# Mutating a minibinder against a TetR family regulator

The target was a TetR family transcriptional regulator from Halothermothrix orenii.

Target sequence: MGILGYKKLHNLNERGVNILPTSTFFNLPEEKKKRVIEAALDEFAAYPYHKASVTRIIKRAKIASGSFYQYFKDKKDLYKYILELGTERKFEYLGPVLEKQNEYDFFELLRQLYVRGIKYARENPRLEAIANKLISNKDSEIYVEIIGEQRPRTARFFRALLEDGIKKGEIDSEVDIDLVAHMLITLNLALSDFVYKDGKVDMDDMVLIDKMLYVIENGIKNKSK

Starting minibinder: KKKDKKDRKDDDDDSDSFLGFLIKFLSSKDVLEFFLKLFGDDDPEDLIEEMKFIFLFLFILFL

Folding the sequences together gives this model.
Amino acid sequence: MGILGYKKLHNLNERGVNILPTSTFFNLPEEKKKRVIEAALDEFAAYPYHKASVTRIIKRAKIASGSFYQYFKDKKDLYKYILELGTERKFEYLGPVLEKQNEYDFFELLRQLYVRGIKYARENPRLEAIANKLISNKDSEIYVEIIGEQRPRTARFFRALLEDGIKKGEIDSEVDIDLVAHMLITLNLALSDFVYKDGKVDMDDMVLIDKMLYVIENGIKNKSK
Amino acid sequence: KKKDKKDRKDDDDDSDSFLGFLIKFLSSKDVLEFFLKLFGDDDPEDLIEEMKFIFLFLFILFL
Repeated sequence: MGILGYKKLHNLNERGVNILPTSTFFNLPEEKKKRVIEAALDEFAAYPYHKASVTRIIKRAKIASGSFYQYFKDKKDLYKYILELGTERKFEYLGPVLEKQNEYDFFELLRQLYVRGIKYARENPRLEAIANKLISNKDSEIYVEIIGEQRPRTARFFRALLEDGIKKGEIDSEVDIDLVAHMLITLNLALSDFVYKDGKVDMDDMVLIDKMLYVIENGIKNKSK
Repeated sequence: KKKDKKDRKDDDDDSDSFLGFLIKFLSSKDVLEFFLKLFGDDDPEDLIEEMKFIFLFLFILFL
């Protein structure tokens, strides 16, 4: 790949990840940045993306309307920034599990990720509500852009985990890897229907998760020996 | 060598960008080993791009 080819790839990456928010936003006093972020969290947690209102965010953040567009190009740029903050926050919870990944087989790794994910959801209800609204509107333009276009990459992640589990003798080598990867993705996207009802959980979340994992484990676990 | 200046500059850059977060996260040997095990035949530049999208998708996974 020549210098021109590298610059083309670099430009594609830059176009896929705009420089957002602006340097003007990052240079704001911390208290003002916090007001904007808090107002955005409240709005996107309360309304699906297409109903969320920049005007309400501006009012709640107590900033001039012209100031908002000095910080963000539009609502979508703010939304993507909130998702990036949420991703960073979630990895503070998932990271310790990945740092100990050599201590787990496939099934225990999944369990530990859910243990940390439940803790994240309980401690970050606005971010969890945003994620749940995003996945609940699968036909929306924003869902298609953020989730739909990334499904091949997500399938690769689960396929790689399953292949590793088969190689280590943890998973039945006769399972259809592509089908199981699809089932795991689909189950994860639907799981909030059971756990996240009206912003509350009525039972011990790990009881439900362990029942779910029992079905998965007994369906794909290597039982030879 | 100027540990305070370098630490402050690196911390400020990393804390203000998602790419900086990814780089700091991957500086953990065990995390890097995990992703290299899963994607080890990829070009390093492609691996970083793949991880950006996987991390965003993980925002909605595992609750």

All structures and outcomes here were computed, and none was measured in an experiment.

## 1. F39Y/L56V/L63V

F39Y/L56V/L63V ranked about level with the starting design, which remained the template, the best design so far and the base for further mutations. The binder's Tyr39 traded packing against target Phe157 for a hydrogen bond to its backbone, and the shorter Val56 only grazed target Ile146. Binder Val63 still lay against target Ile118 and Val195, suggesting that this greasy patch accepted a smaller side chain.

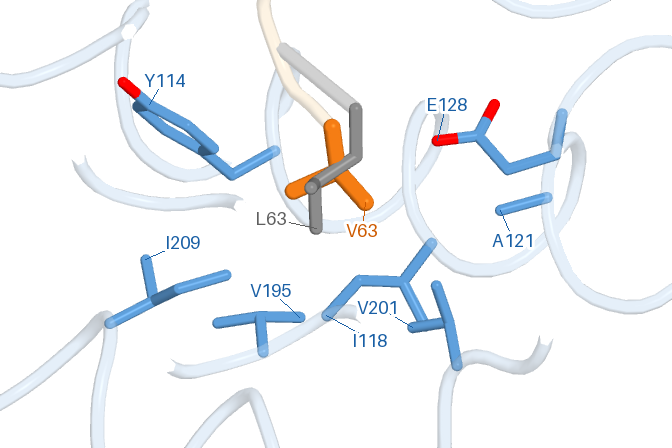
L63V, with the old side chain gray, the new one orange, and target residues including Tyr114, Ile118 and Val195 blue. Dashes in these pictures mark polar contacts in a single prediction; the discussion ignores those that don't recur across predictions.

## 2. F55H/F57M/L61D

Predicted binding was weaker with F55H/F57M/L61D. The design could not be placed reliably, leaving only the old contacts as clues. In the template, binder Phe55 met target Phe91, binder Phe57 met target Ile147 and Ile185, and binder Leu61 met target Phe158. A charged aspartate in such oily surroundings was plausibly costly, though it was never tested alone.

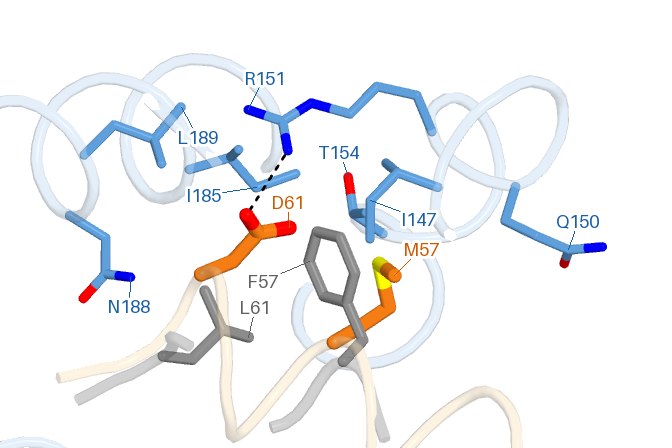
L61D and F57M near target Ile147, Thr154, Ile185 and Asn188.

## 3. F21R/F34N/F55N

F21R/F34N/F55N ranked lower than the template, and its position on the target was uncertain. The binder's Phe34 had nestled among target Leu98, Leu109, Phe157 and Leu161, while its Phe21 and Phe55 both covered target Phe91. Polar side chains probably made poor substitutes for these rings on such a hydrophobic surface.

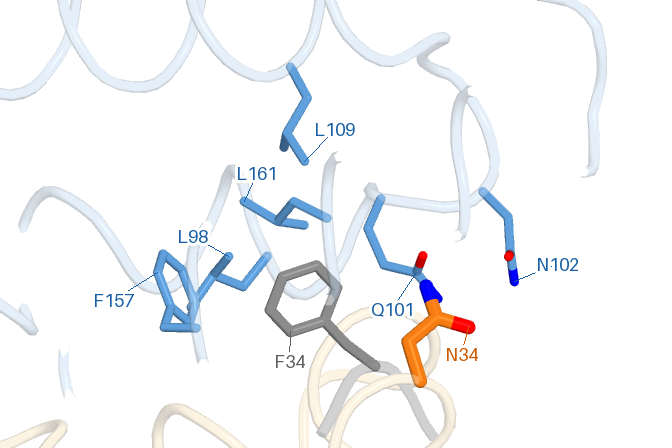
F34N laid onto the earlier design's pose, among target Leu98, Leu109, Phe157 and Leu161.

## 4. F53E/F57E/F62G

F53E/F57E/F62G left predicted binding essentially unchanged and was not kept. The binder shifted, and its Glu57 hydrogen-bonded to the backbone of target Arg153 and Thr154. Binder Gly62 lost the ring's packing against target Leu110, Leu113, Tyr114 and Phe158 but retained a backbone hydrogen bond to target Asn188. The new contacts may have offset that loss.

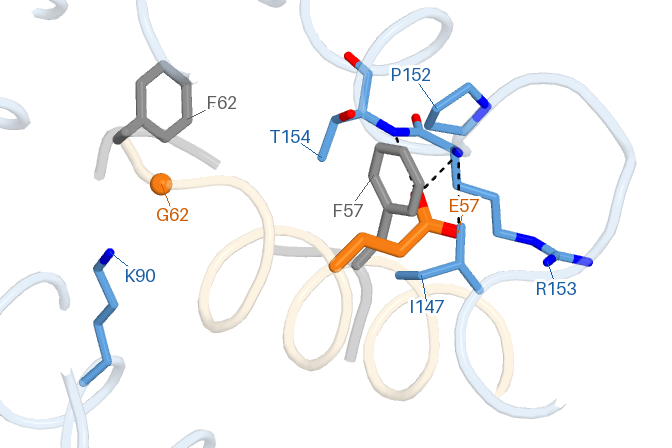
F62G and F57E near target Lys90, Arg153 and Thr154, with the old binder laid onto the new pose.

## 5. L58F

L58F strengthened predicted binding and gave a new template. The binder's Leu58 had rested against target Phe91 and Phe157. Phenylalanine kept both, reached target Leu94, and added a hydrogen bond from its backbone to target Lys90. This lone mutation can take the credit, probably because a larger, flat side chain better filled the space beside the two aromatic rings.

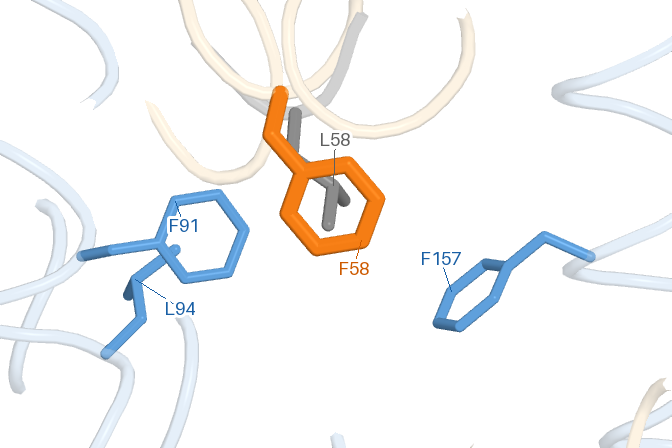
L58F beside target Phe91, Leu94 and Phe157.

## 6. K9F/S27D/F62G

K9F/S27D/F62G was expected to be a weaker binder than the L58F template, and no dependable placement emerged. The binder's Lys9 and Ser27 had made no lasting contacts, whereas its Phe62 had occupied the pocket around target Leu113 and Tyr114. Emptying that pocket is a tempting explanation, but design 4 tolerated F62G, so the accompanying mutations or the changed template probably mattered too.

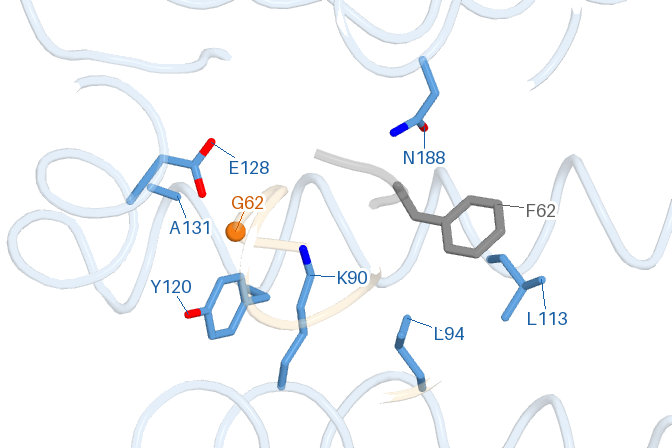
F62G laid onto the earlier design's pose, near target Lys90, Leu113 and Asn188.

## 7. K37R/F57E/F59L

K37R/F57E/F59L ranked higher, and all three mutations joined L58F in the template. Binder Arg37 preserved lysine's hydrogen bond to target Gln101 and salt bridge with target Asp164. Binder Glu57 still lay against target Ile147 and Thr154. The smaller Leu59 of the binder kept target Leu83 and Gly86 and picked up Thr87, while giving up Leu127, Ile130 and Ala131. These contacts did not clearly explain the gain.

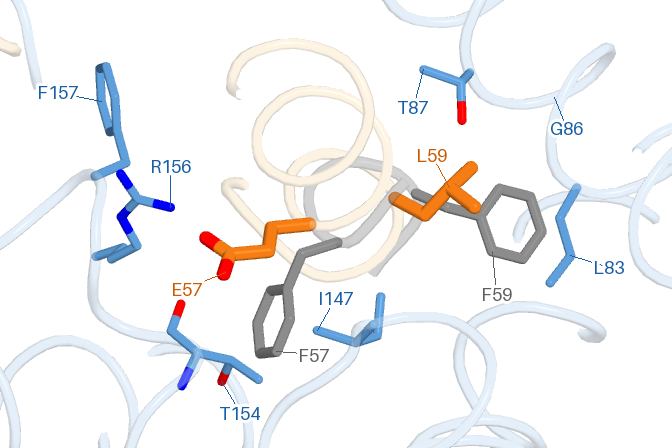
F59L and F57E with target Leu83, Gly86, Thr87, Ile147 and Thr154.

## 8. L61H

With L61H, predicted binding was weaker. The binder's Leu61 had touched target Phe158 and hydrogen-bonded through its backbone to target Lys90. Histidine engaged target Ile185 and Asn188 instead, and the binder moved, losing backbone hydrogen bonds from its Leu59 and Ile60 as well. The polar ring seemed less able than leucine to keep the binder's tail seated.

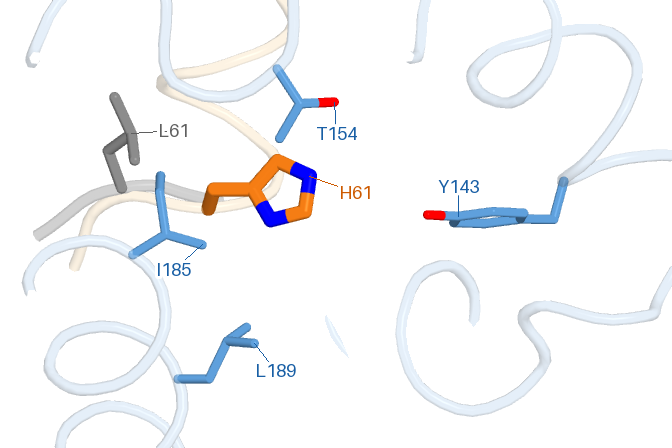
L61H near target Tyr143, Ile185 and Leu189, with the old binder laid onto the new pose.

## 9. F18H/E45I/E57Y

The F18H/E45I/E57Y design ranked below the template. Binder Tyr57 made hydrogen bonds to the backbone of target Ile147 and Arg151, but binder His18 only brushed the surface around target Glu84 and Glu88, where phenylalanine had packed. The binder shifted and its Phe25 left target Gly95 and Leu98, while its Ile45 found no steady partner. Losses along the first helix may have outweighed the new bonds.

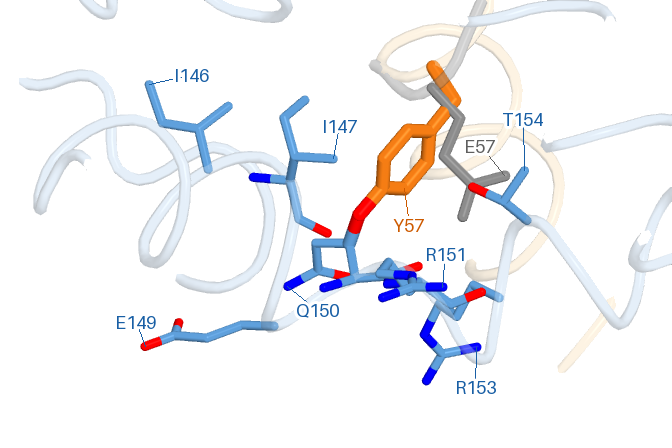
E57Y beside target Ile147, Gln150, Arg151 and Thr154.

## 10. E45K

E45K made no appreciable difference to the ranking, so the template stood. Neither glutamate nor lysine at binder position 45, in the third helix, held a contact with the target. That probably explains why even a charge reversal was tolerated.

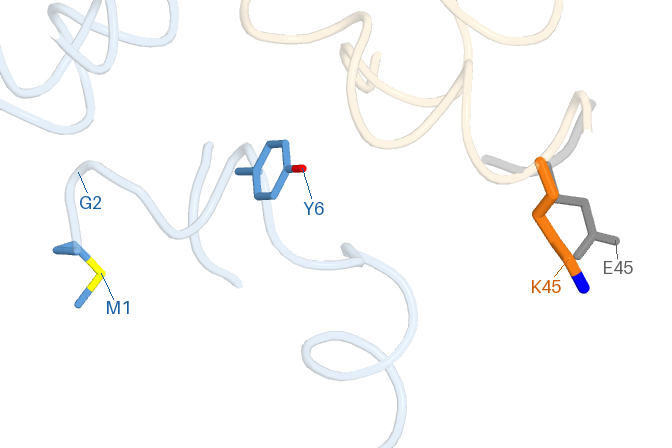
E45K with target Met1, Gly2 and Tyr6.

## 11. L38Q

L38Q made predicted binding far weaker. Leu38, in the binder's second helix, had fitted against target Phe157, Ala160, Leu161 and Asp164, and glutamine kept only Ala160. The binder also moved, separating its Phe25 from target Leu98 and its Asp30 from target Glu99. A polar amide apparently could not replace leucine as an anchor on this largely nonpolar patch.

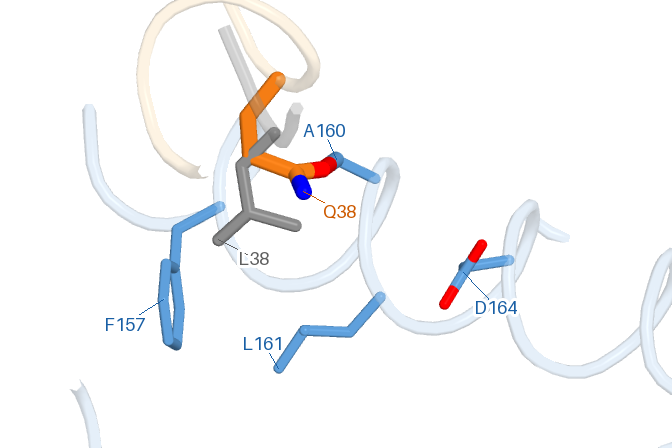
L38Q facing target Phe157, Ala160, Leu161 and Asp164.

## 12. L47V

L47V ranked far lower than the template. Neither side chain at binder position 47 consistently touched the target, so direct contacts did not explain the drop. Elsewhere, the binder's Phe25, Phe34 and Arg37 lost packing against target Leu98, Leu109 and Asp164, respectively. Valine suits helices less well than leucine and may have disturbed the binder's own fold.

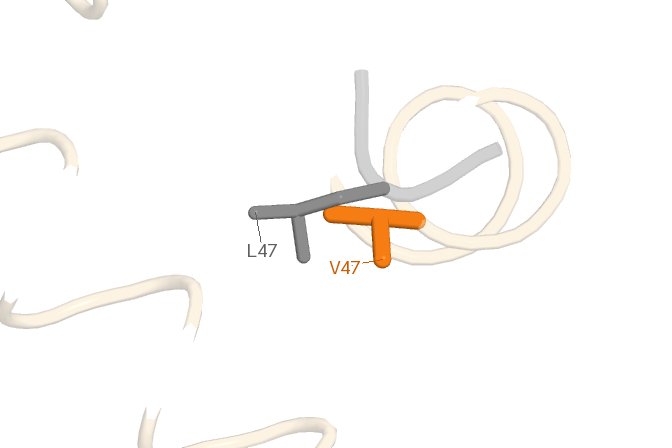
L47V with the old binder laid onto the new pose and no target residue near enough to draw.

## 13. D14N/F18Y/V31A

D14N/F18Y/V31A was expected to bind more weakly than the template. Shortening binder Val31 to alanine removed its contact with target Leu98 and most of that with Glu99. The binder's Tyr18 lost target Glu88, and its Asn14 merely skimmed target Phe26. Thinner packing along the first two helices was a plausible cause, though no single mutation could be blamed.

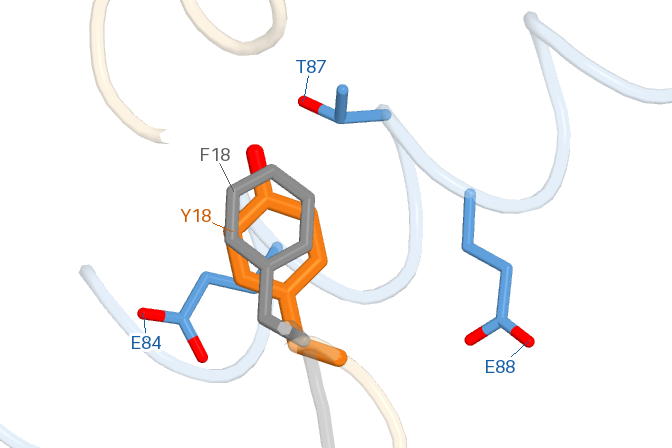
F18Y alongside target Glu84, Thr87 and Glu88.

## 14. K9Q/E45I/F62Y

Predicted binding weakened with K9Q/E45I/F62Y. The binder's Gln9 and Ile45 had no stable target partners. Its Tyr62 stayed with target Phe157 and Phe158 but left Leu110, Leu113 and Tyr114, and the shifted binder lost backbone hydrogen bonds from its Leu59 and Ile60. The oily pocket may have disfavored a buried hydroxyl, although F62Y was not tested separately.

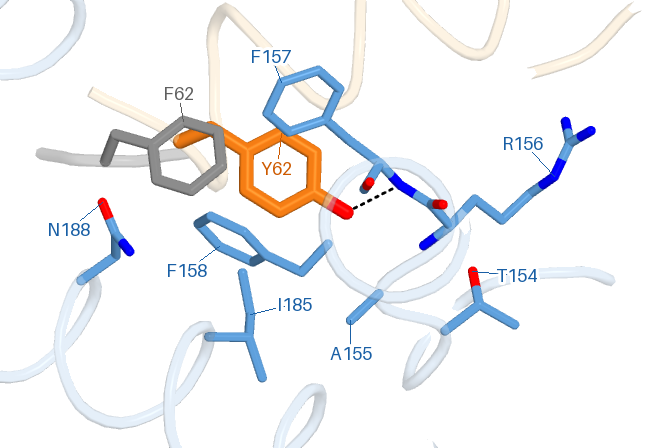
F62Y near target Phe157, Phe158 and Ile185, with the old binder laid onto the new pose.

## 15. L38I/F39L/I48L

L38I/F39L/I48L ranked lower. In a shifted pose, binder Ile38 kept target Phe157 but exchanged Ala160, Leu161 and Asp164 for Arg153 and Arg156. Binder Leu39 gave up the ring's packing for a backbone hydrogen bond to target Arg156, and binder Leu48 reached target Leu12 and Asn13. All three replacements were hydrophobic, suggesting that shape mattered as well as greasiness.

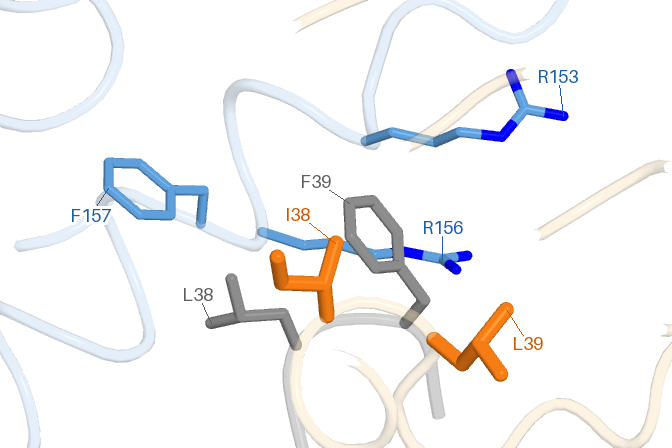
L38I and F39L near target Arg153, Arg156 and Phe157, with the old binder laid onto the new pose.

## 16. L47V/I48V/E57F

For L47V/I48V/E57F, the prediction was a weaker binder. The binder's restored Phe57 touched target Ile147 and Thr154 just as glutamate had, and its Val48 hardly reached target Ile3. Binder Ile60 lost its backbone hydrogen bond to target Asn188. L47V, still without steady target contacts, was the leading suspect given design 12, although this decline was smaller.

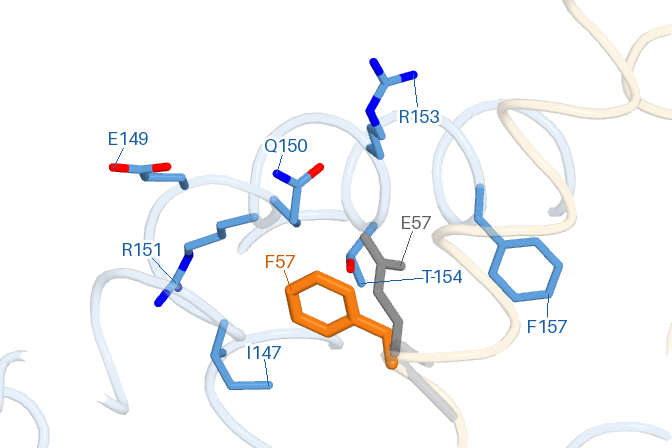
E57F among target Ile147, Gln150, Thr154 and Phe157.

## 17. K9F/S17R/L63P

K9F/S17R/L63P gave stronger predicted binding and became the template. Where binder Ser17 had scarcely reached target Glu88, arginine formed a salt bridge with it and lay against target Phe26 and Tyr81. Binder Pro63 kept the backbone hydrogen bond to target Lys90 and rested on target Ile118 and Leu191, while binder Phe9 made no lasting contact. Arginine's length and charge offered a likely explanation, but its contribution was not isolated.

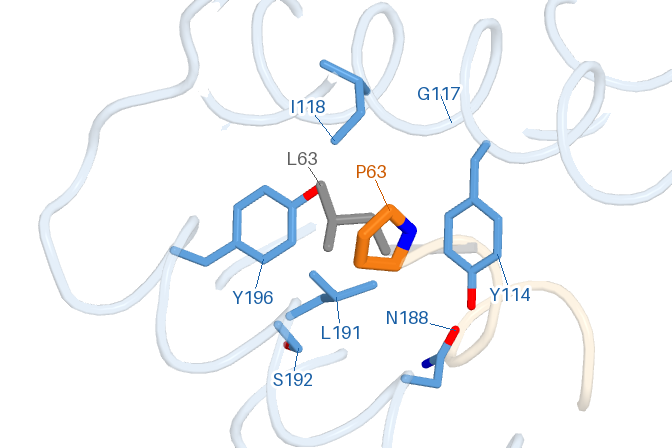
L63P near target Tyr114, Ile118, Asn188 and Leu191.

## The final design

Design 17 was the best overall, carrying K9F/S17R/K37R/F57E/L58F/F59L/L63P. It ranked far higher than the start, and its interface was predicted with moderate confidence.

Final sequence: KKKDKKDRFDDDDDSDRFLGFLIKFLSSKDVLEFFLRLFGDDDPEDLIEEMKFIFLEFLILFP

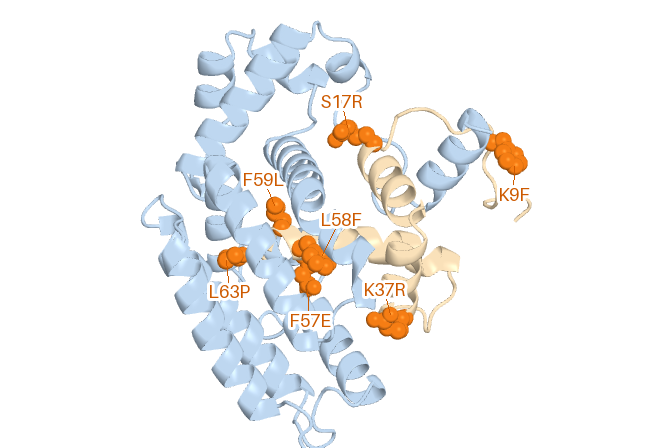
The whole final complex, with the target pale blue, the binder pale orange, and side chains that differ from the start as orange spheres.

## What this target wants from a binder

The predictions favored a broad hydrophobic face. Binder Phe21, Phe25, Phe55 and Phe58 gathered around target Phe91, while binder Phe34 and Leu38 covered target Phe157 and Leu161. Single mutations gave the firmest lessons: phenylalanine over leucine at binder position 58, leucine over glutamine at 38, and leucine over histidine at 61.

At the binder's tail, the models favored nonpolar residues from 59 to 63, with backbone hydrogen bonds to target Lys90 and Asn188 and binder Phe62 in the pocket by target Leu113 and Tyr114. Charged residues appeared in successful combinations: binder Arg17 opposite target Glu88, binder Arg37 opposite target Asp164, and binder Glu57 bonding to the backbone of target Arg156 and Phe157.

The predictions argued against polar replacements for the binder's hydrophobic anchors and, less directly, against tyrosine at 62, alanine at 31, or replacing Phe18. They also favored leucine over valine at binder position 47, even though neither made steady contact with the target.